# Side-chain choices in a nanobody against a DUF2624 family protein

The target was a DUF2624 family protein from Amphibacillus.

Target sequence: MNPIFKKVVRKKLTEVSPSELIIQAQDYQVELTQNQATQIVNMLKQKKLDPFKKTDLVKMLTFLEQITDQATVKKAKIILNQFIKQYDIAEWFY

Starting nanobody, numbered sequentially along the chain: QVQLQESGGGLVQAGGSLRLSCAASGNTSGIDFAGWYRQAPGKERELVAGITSDGSTYYADSVKGRFTISRDNAKNTVYLQMNSLKPEDTAVYYCAVGRVRLFPGFRLTQYWGQGTQVTVSS

Folding the sequences together gives this model.
């Protein structure tokens, strides 16, 4: 387990700009408006949620649904699962 | 490429202190974290202490209160101050640094030092 990497990822999530988020989401065929992206970035900066803690991840996905829609959350879950498999990081989640 | 040069290892009696140094050279821009790992014979390598670019730290439970990680950004050097050393601290200590990229796709890149032996005699 690499706890320092989880800290770095969490920090990097708070540093994402709305423009970066829109561009990255497009690579996964998710369209975000500027307003949606700004709200997501603000949620990431304002809340002390750990994306690797399962209960916090559920909260983050709930906020994402409120900002966007159920279809976007479904895609986000698929992307997350693909990411977990690609980098073999299931053990990071607790 | 990043190159790491470790120093400060050696033999010390239990209760003593050592200070490990890790000097980074090459393309050191964008390093997100640095840390010290150790590996005792027959055991897996474990993270002992780490420091992020924003100054957040991590310590393994076995070394909390005894070890302190710090850095000197002007010298591109990371330090591990090891106090109150115990025989169970005997290991090869490795410096590592890394970068994390979230966009355009997730990527983790790590660079490792060659290791320095720390031996704590009873």
């Amino acid at each position: 387990m690499n706890p320092i990497f989880k800290k770095v990822v969490r920090k990097k999530l708070t540093e994402v700009s709305p423009s970066e988020l829109i561009i990255q989401a497009q690579d996964y065929q998710v369209e975000l408006t500027q307003n949606q992206a700004t709200q997501i970035v603000n949620m990431l900066k304002q809340k002390k949620l750990d994306p690797f803690k399962k209960t916090d991840l559920v909260k983050m996905l709930t906020f994402l649904e409120q900002i966007t829609d159920q279809a976007t959350v479904k895609k986000a879950k698929i992307i997350l699962n693909q990411f977990i498999k690609q980098y073999d990081i299931a053990e990071w989640f607790y | 490429q990043v190159q790491l040069q470790e120093s400060g290892g050696g033999l010390v009696q239990a209760g003593g202190s050592l200070r490990l140094s890790c000097a980074a050279s090459g393309n050191t821009s964008g390093i997100d974290f640095a840390g010290w790992y150790r590996q005792a014979p027959g055991k897996e390598r474990e993270l002992v202490a780490g420091i992020t670019s924003d100054g957040s730290t991590y310590y393994a439970d076995s070394v909390k209160g005894r070890f302190t990680i710090s850095r000197d950004n002007a010298k591109n050097t990371v330090y591990l101050q090891m106090n109150s050393l115990k025989p169970e601290d005997t290991a090869v200590y490795y410096c590592a640094v890394g970068r994390v990229r979230l966009f355009p796709g997730f990527r983790l890149t790590q660079y490792w030092g060659q290791g320095t032996q720390v031996t704590v005699s009873s």

All structures and outcomes here were computed, and none was measured experimentally.

## The CDR3 tip and CDR1

The first candidate changed F to M at position 103, and the predicted effect was neither stronger nor weaker binding. Methionine kept the phenylalanine's contacts with target V16 and Q24 and also reached E20, suggesting that an aromatic ring was dispensable here. The starting design remained the parent sequence, the best so far.

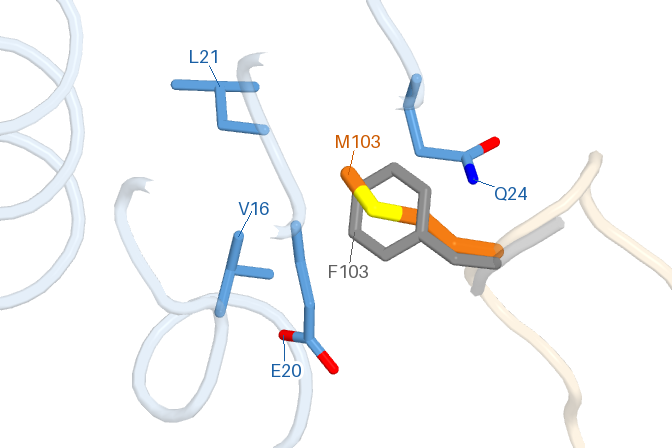
F to M at position 103 near target V16, E20 and Q24, with the old side chain gray, the new one orange and target residues blue. In every panel, a dashed line is a polar contact in that particular model; the text goes by what most predictions agree on, which may be fewer bonds.

Next came D to F at position 32: predicted binding fell far below the parent sequence. The aspartate had rested against target V8 and formed a salt bridge with K12. Phenylalanine could not supply that charge, and the candidate could not be placed reliably on the target.

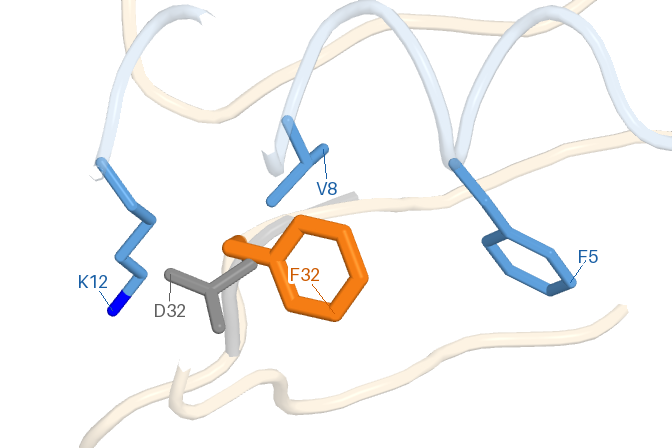
D to F at position 32, overlaid on the earlier pose, with target F5, V8 and K12.

Swapping F to A at position 33 appeared to enhance modelled binding. The ring had touched target I4, F5 and V8; alanine retained I4 and F5. Elsewhere, binder L47 gained target P3 and binder V100 gained V9, while binder L108 lost F5. Removing bulk may have let the surfaces settle together differently. This became the parent sequence.

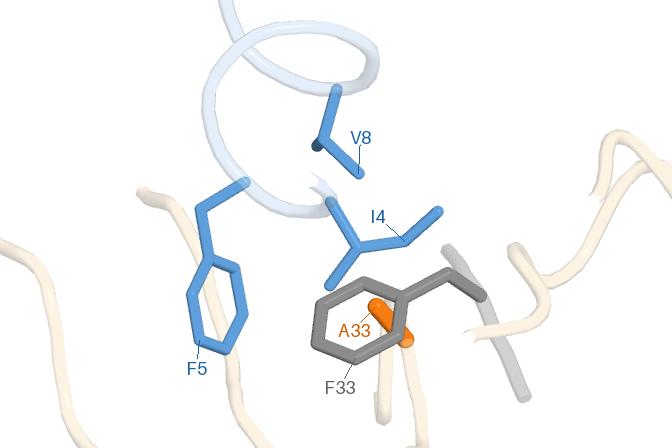
F to A at position 33, with target I4, F5 and V8.

## Around the target's first helix

With Y to H at position 58 and L to I at position 108, the binder was predicted to outperform the parent sequence. Histidine lay against target P3, as tyrosine had. Isoleucine kept the contacts with target M1 and Y87 and added F5, although binder V100 lost V9. Its branched shape may have suited this hydrophobic patch, but neither swap was tested alone. Both were carried forward.

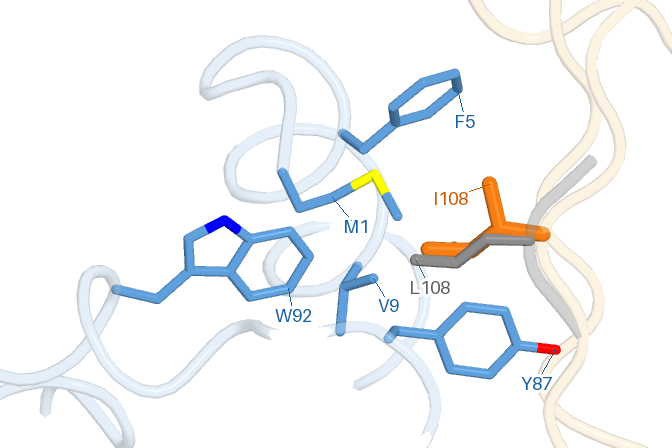
L to I at position 108, with target M1, F5 and Y87.

The predicted effect of D to W at position 32 was much weaker binding. As with phenylalanine, no dependable complex emerged. Losing the salt bridge to target K12, crowding V8, or both could explain the two results.

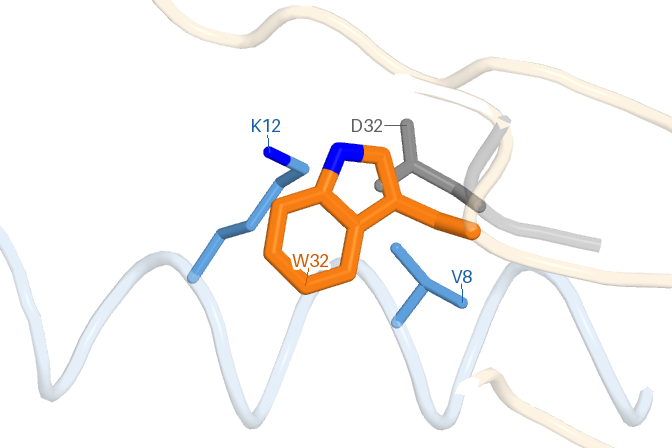
D to W at position 32, with target V8 and K12.

For D to E at position 54, predicted binding was level with the parent sequence. Aspartate already touched target K11, and the longer glutamate added a salt bridge to it. Such pairs can yield little when water competes for the charges, which may have applied here. The swap was not kept.

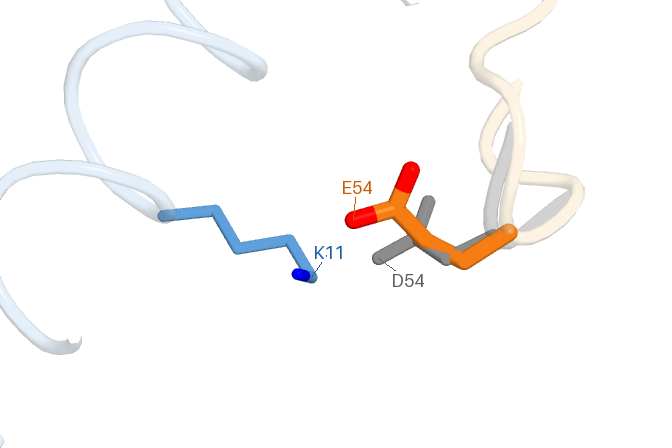
D to E at position 54, with target K11.

## CDR3 and the flanking CDR1 and CDR2 positions

Changing F to S at position 106 appeared to impair modelled binding. Phenylalanine had nestled against target V9, F83 and Y87, with a backbone hydrogen bond to Y87. Serine retained only F83, and binder I108 lost target M1. A small polar group probably could not cover this largely aromatic surface.

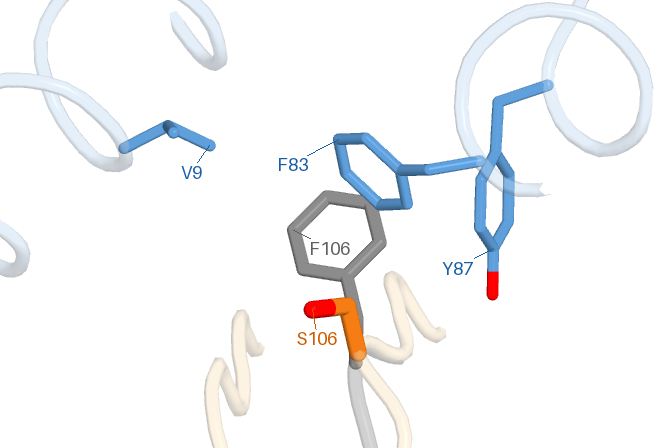
F to S at position 106, with target V9, F83 and Y87.

A candidate combining D to Y at position 32 with T to F at position 52 was predicted to underperform the parent sequence badly. It had no trustworthy binding geometry. The swaps removed the charge facing target K12 and put a ring where threonine had met I4 and V8. Given the earlier results, position 32 alone might have accounted for the loss.

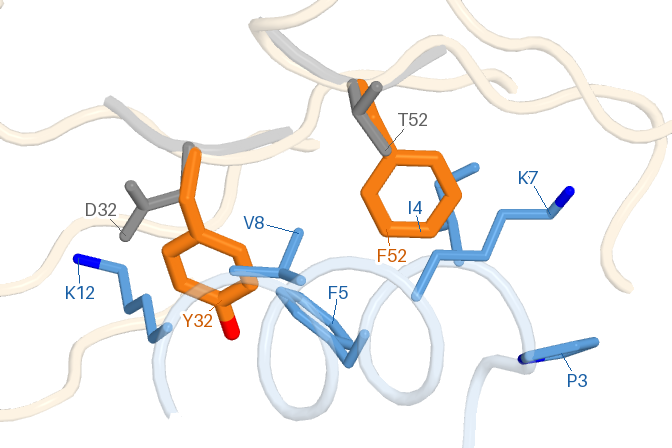
D to Y at position 32 and T to F at position 52, overlaid on the earlier pose, with target I4, V8 and K12.

Together, L to G at position 102 and F to V at position 103 were predicted to make binding far weaker. Leucine had covered target K12 and L13, and phenylalanine V16, E20 and Q24. With both shortened, the binder's placement became uncertain. Lost hydrophobic surface and a more flexible loop were plausible causes, though the swaps could not be judged separately.

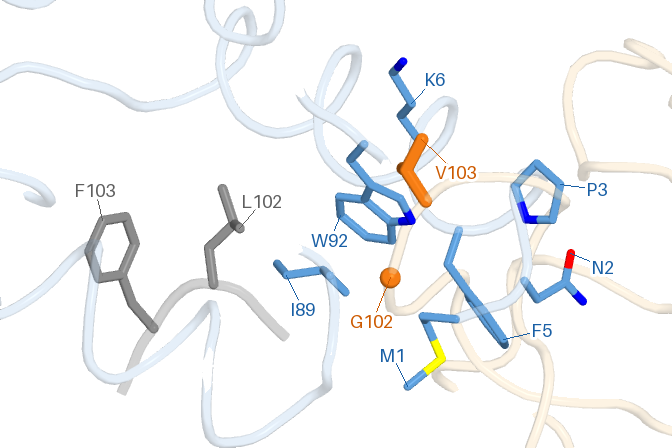
L to G at position 102 and F to V at position 103, overlaid on the earlier pose, with target M1, F5 and W92 among the residues drawn.

With G to S at position 35, predicted binding rose above the parent sequence. Glycine had made no stable contact, whereas serine formed a hydrogen bond with target N2. Its small hydroxyl apparently supplied a polar partner without crowding the site. This candidate became the parent sequence.

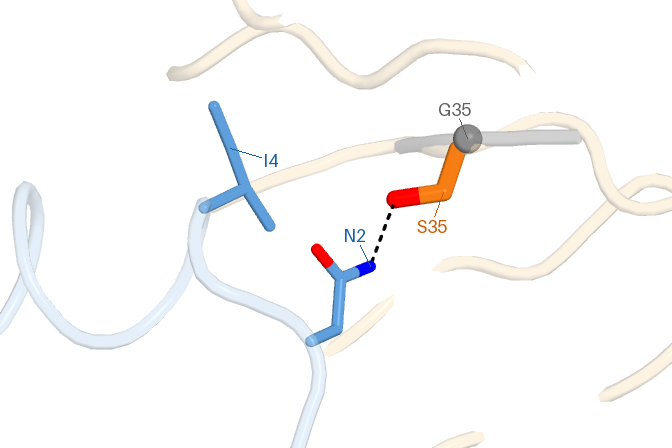
G to S at position 35, with target N2 and I4.

Pairing F to I at position 106 with I to P at position 108 appeared to impair modelled binding severely. Isoleucine at 106 held target V9 and Y87 but lost F83. Proline kept target M1 and F5 but lost Y87, including the backbone hydrogen bond, consistent with its lack of an amide hydrogen. A new backbone hydrogen bond from binder P104 to target Y28 evidently did not compensate.

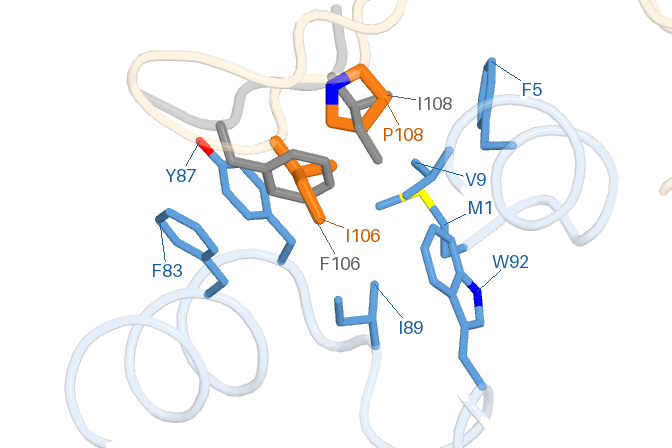
F to I at position 106 and I to P at position 108, with target F5, F83 and Y87.

## CDR2 and the base of CDR3

With T to L at position 57, the binder was expected to perform like the parent sequence, which was retained. Both side chains only grazed target I4 and K7, so the extra hydrophobic surface probably had little to bury itself against.

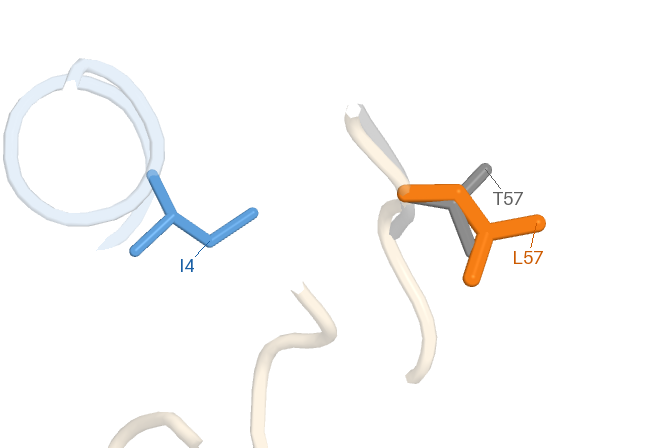
T to L at position 57, with target I4.

The computed effect of G to V at position 50 was weaker binding. Valine pressed against target I4, which glycine had only skirted. However, binder A33 lost I4, L47 lost target P3, and T52 lost target V8. The added bulk seemed to hold the helix away from its other partners.

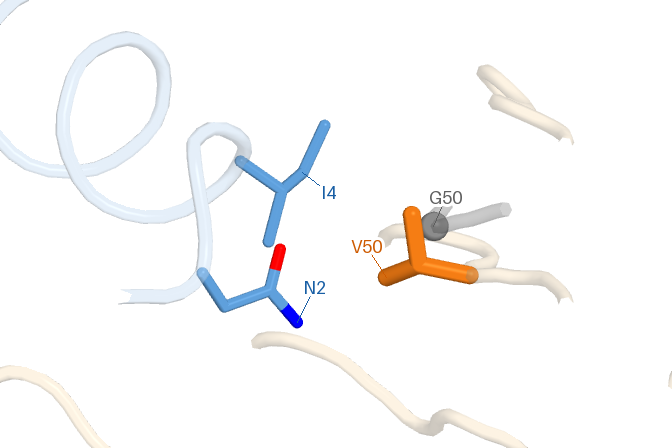
G to V at position 50, with target N2 and I4.

For T to H at position 57, predicted binding was flat against the parent sequence, and the swap was dropped. Histidine also remained at the fringe of target I4 and K7. Binder F106 lost its backbone hydrogen bond to target Y87, a distant change these local contacts did not explain.

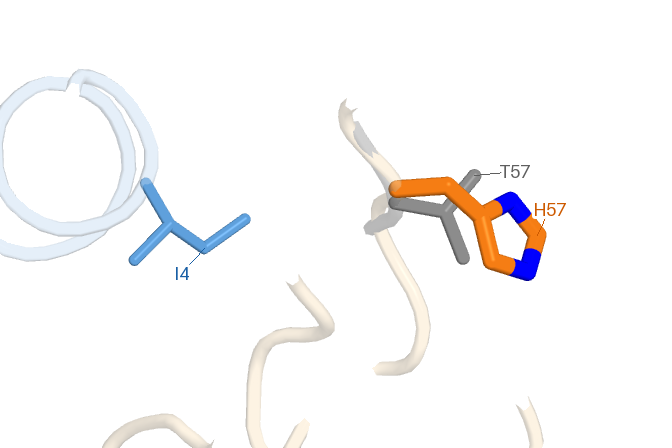
T to H at position 57, with target I4.

Introducing G to E at position 98 and I to E at position 108 appeared to impair modelled binding greatly. E98 only brushed target N2 and F5, the latter as glycine had. E108 kept F5 but lost M1 and Y87, while binder F106 lost target V9 and binder Q110 lost F5. Charges beside a hydrophobic patch were probably costly, although their separate shares remained unknown.

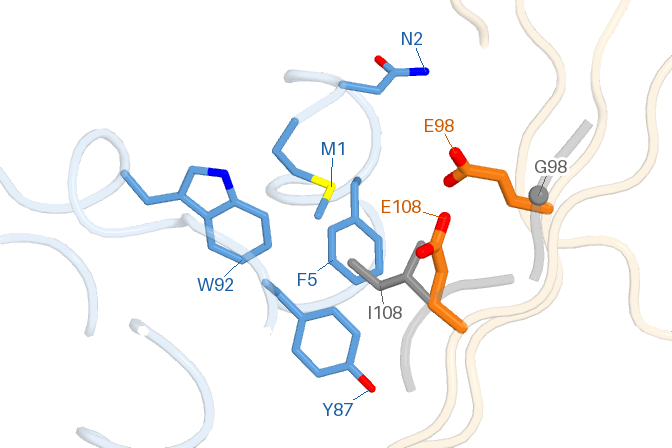
G to E at position 98 and I to E at position 108, with target M1, N2, F5 and Y87.

With T to Y at position 52 and R to W at position 107, the binder was predicted to fall far short of the parent sequence. Tyrosine kept target I4 and V8, added K7 and hydrogen-bonded to the I4 backbone; tryptophan, like arginine, scarcely reached target Y87. Binder S56 gained a hydrogen bond to target K7, but binder S35 and L47 lost N2, and binder D54 lost K11. Tyrosine may have displaced the helix, though a contribution from tryptophan could not be excluded.

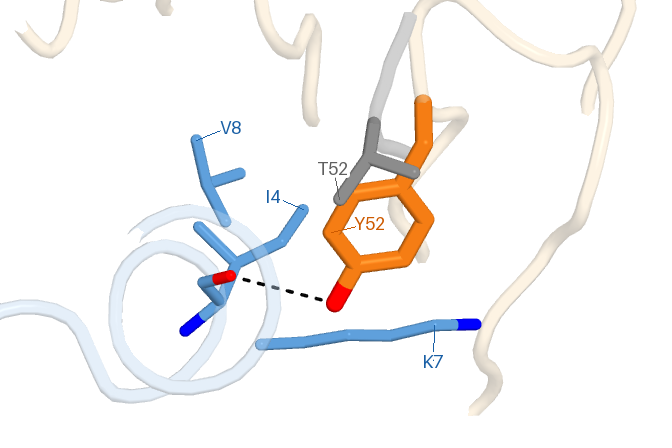
T to Y at position 52, with target I4, K7 and V8.

## The whole interface

The best design carried F to A at position 33, G to S at position 35, Y to H at position 58 and L to I at position 108. Its predicted binding was far better than the start's, and its interface was modelled with confidence.

Final sequence: QVQLQESGGGLVQAGGSLRLSCAASGNTSGIDAASWYRQAPGKERELVAGITSDGSTHYADSVKGRFTISRDNAKNTVYLQMNSLKPEDTAVYYCAVGRVRLFPGFRITQYWGQGTQVTVSS

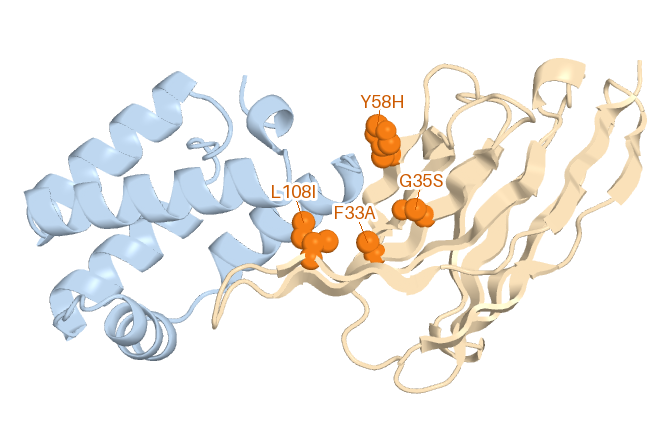
The final complex, with the target pale blue, the binder pale orange and the changed side chains as orange spheres.

The predictions favored small binder residues around target N2 and I4: alanine at 33, glycine at 50 and a serine at 35 that joined Y37 in hydrogen bonding to N2. They also favored aspartate at 32, facing target K12.

In CDR3, the preference was for hydrophobic coverage: leucine at 102 against target K12 and L13, phenylalanine or methionine at 103 against V16 and Q24, phenylalanine at 106 against V9, F83 and Y87, and isoleucine at 108 (gained alongside histidine at 58) against M1, F5 and Y87. Positions 54 and 57 tolerated the swaps tried without predicted benefit.

The models argued against aromatics at 32, valine at 50 and serine at 106. Less certainly, because the swaps came in pairs, they discouraged rings at 52, shortening both 102 and 103, and proline or glutamate at 108.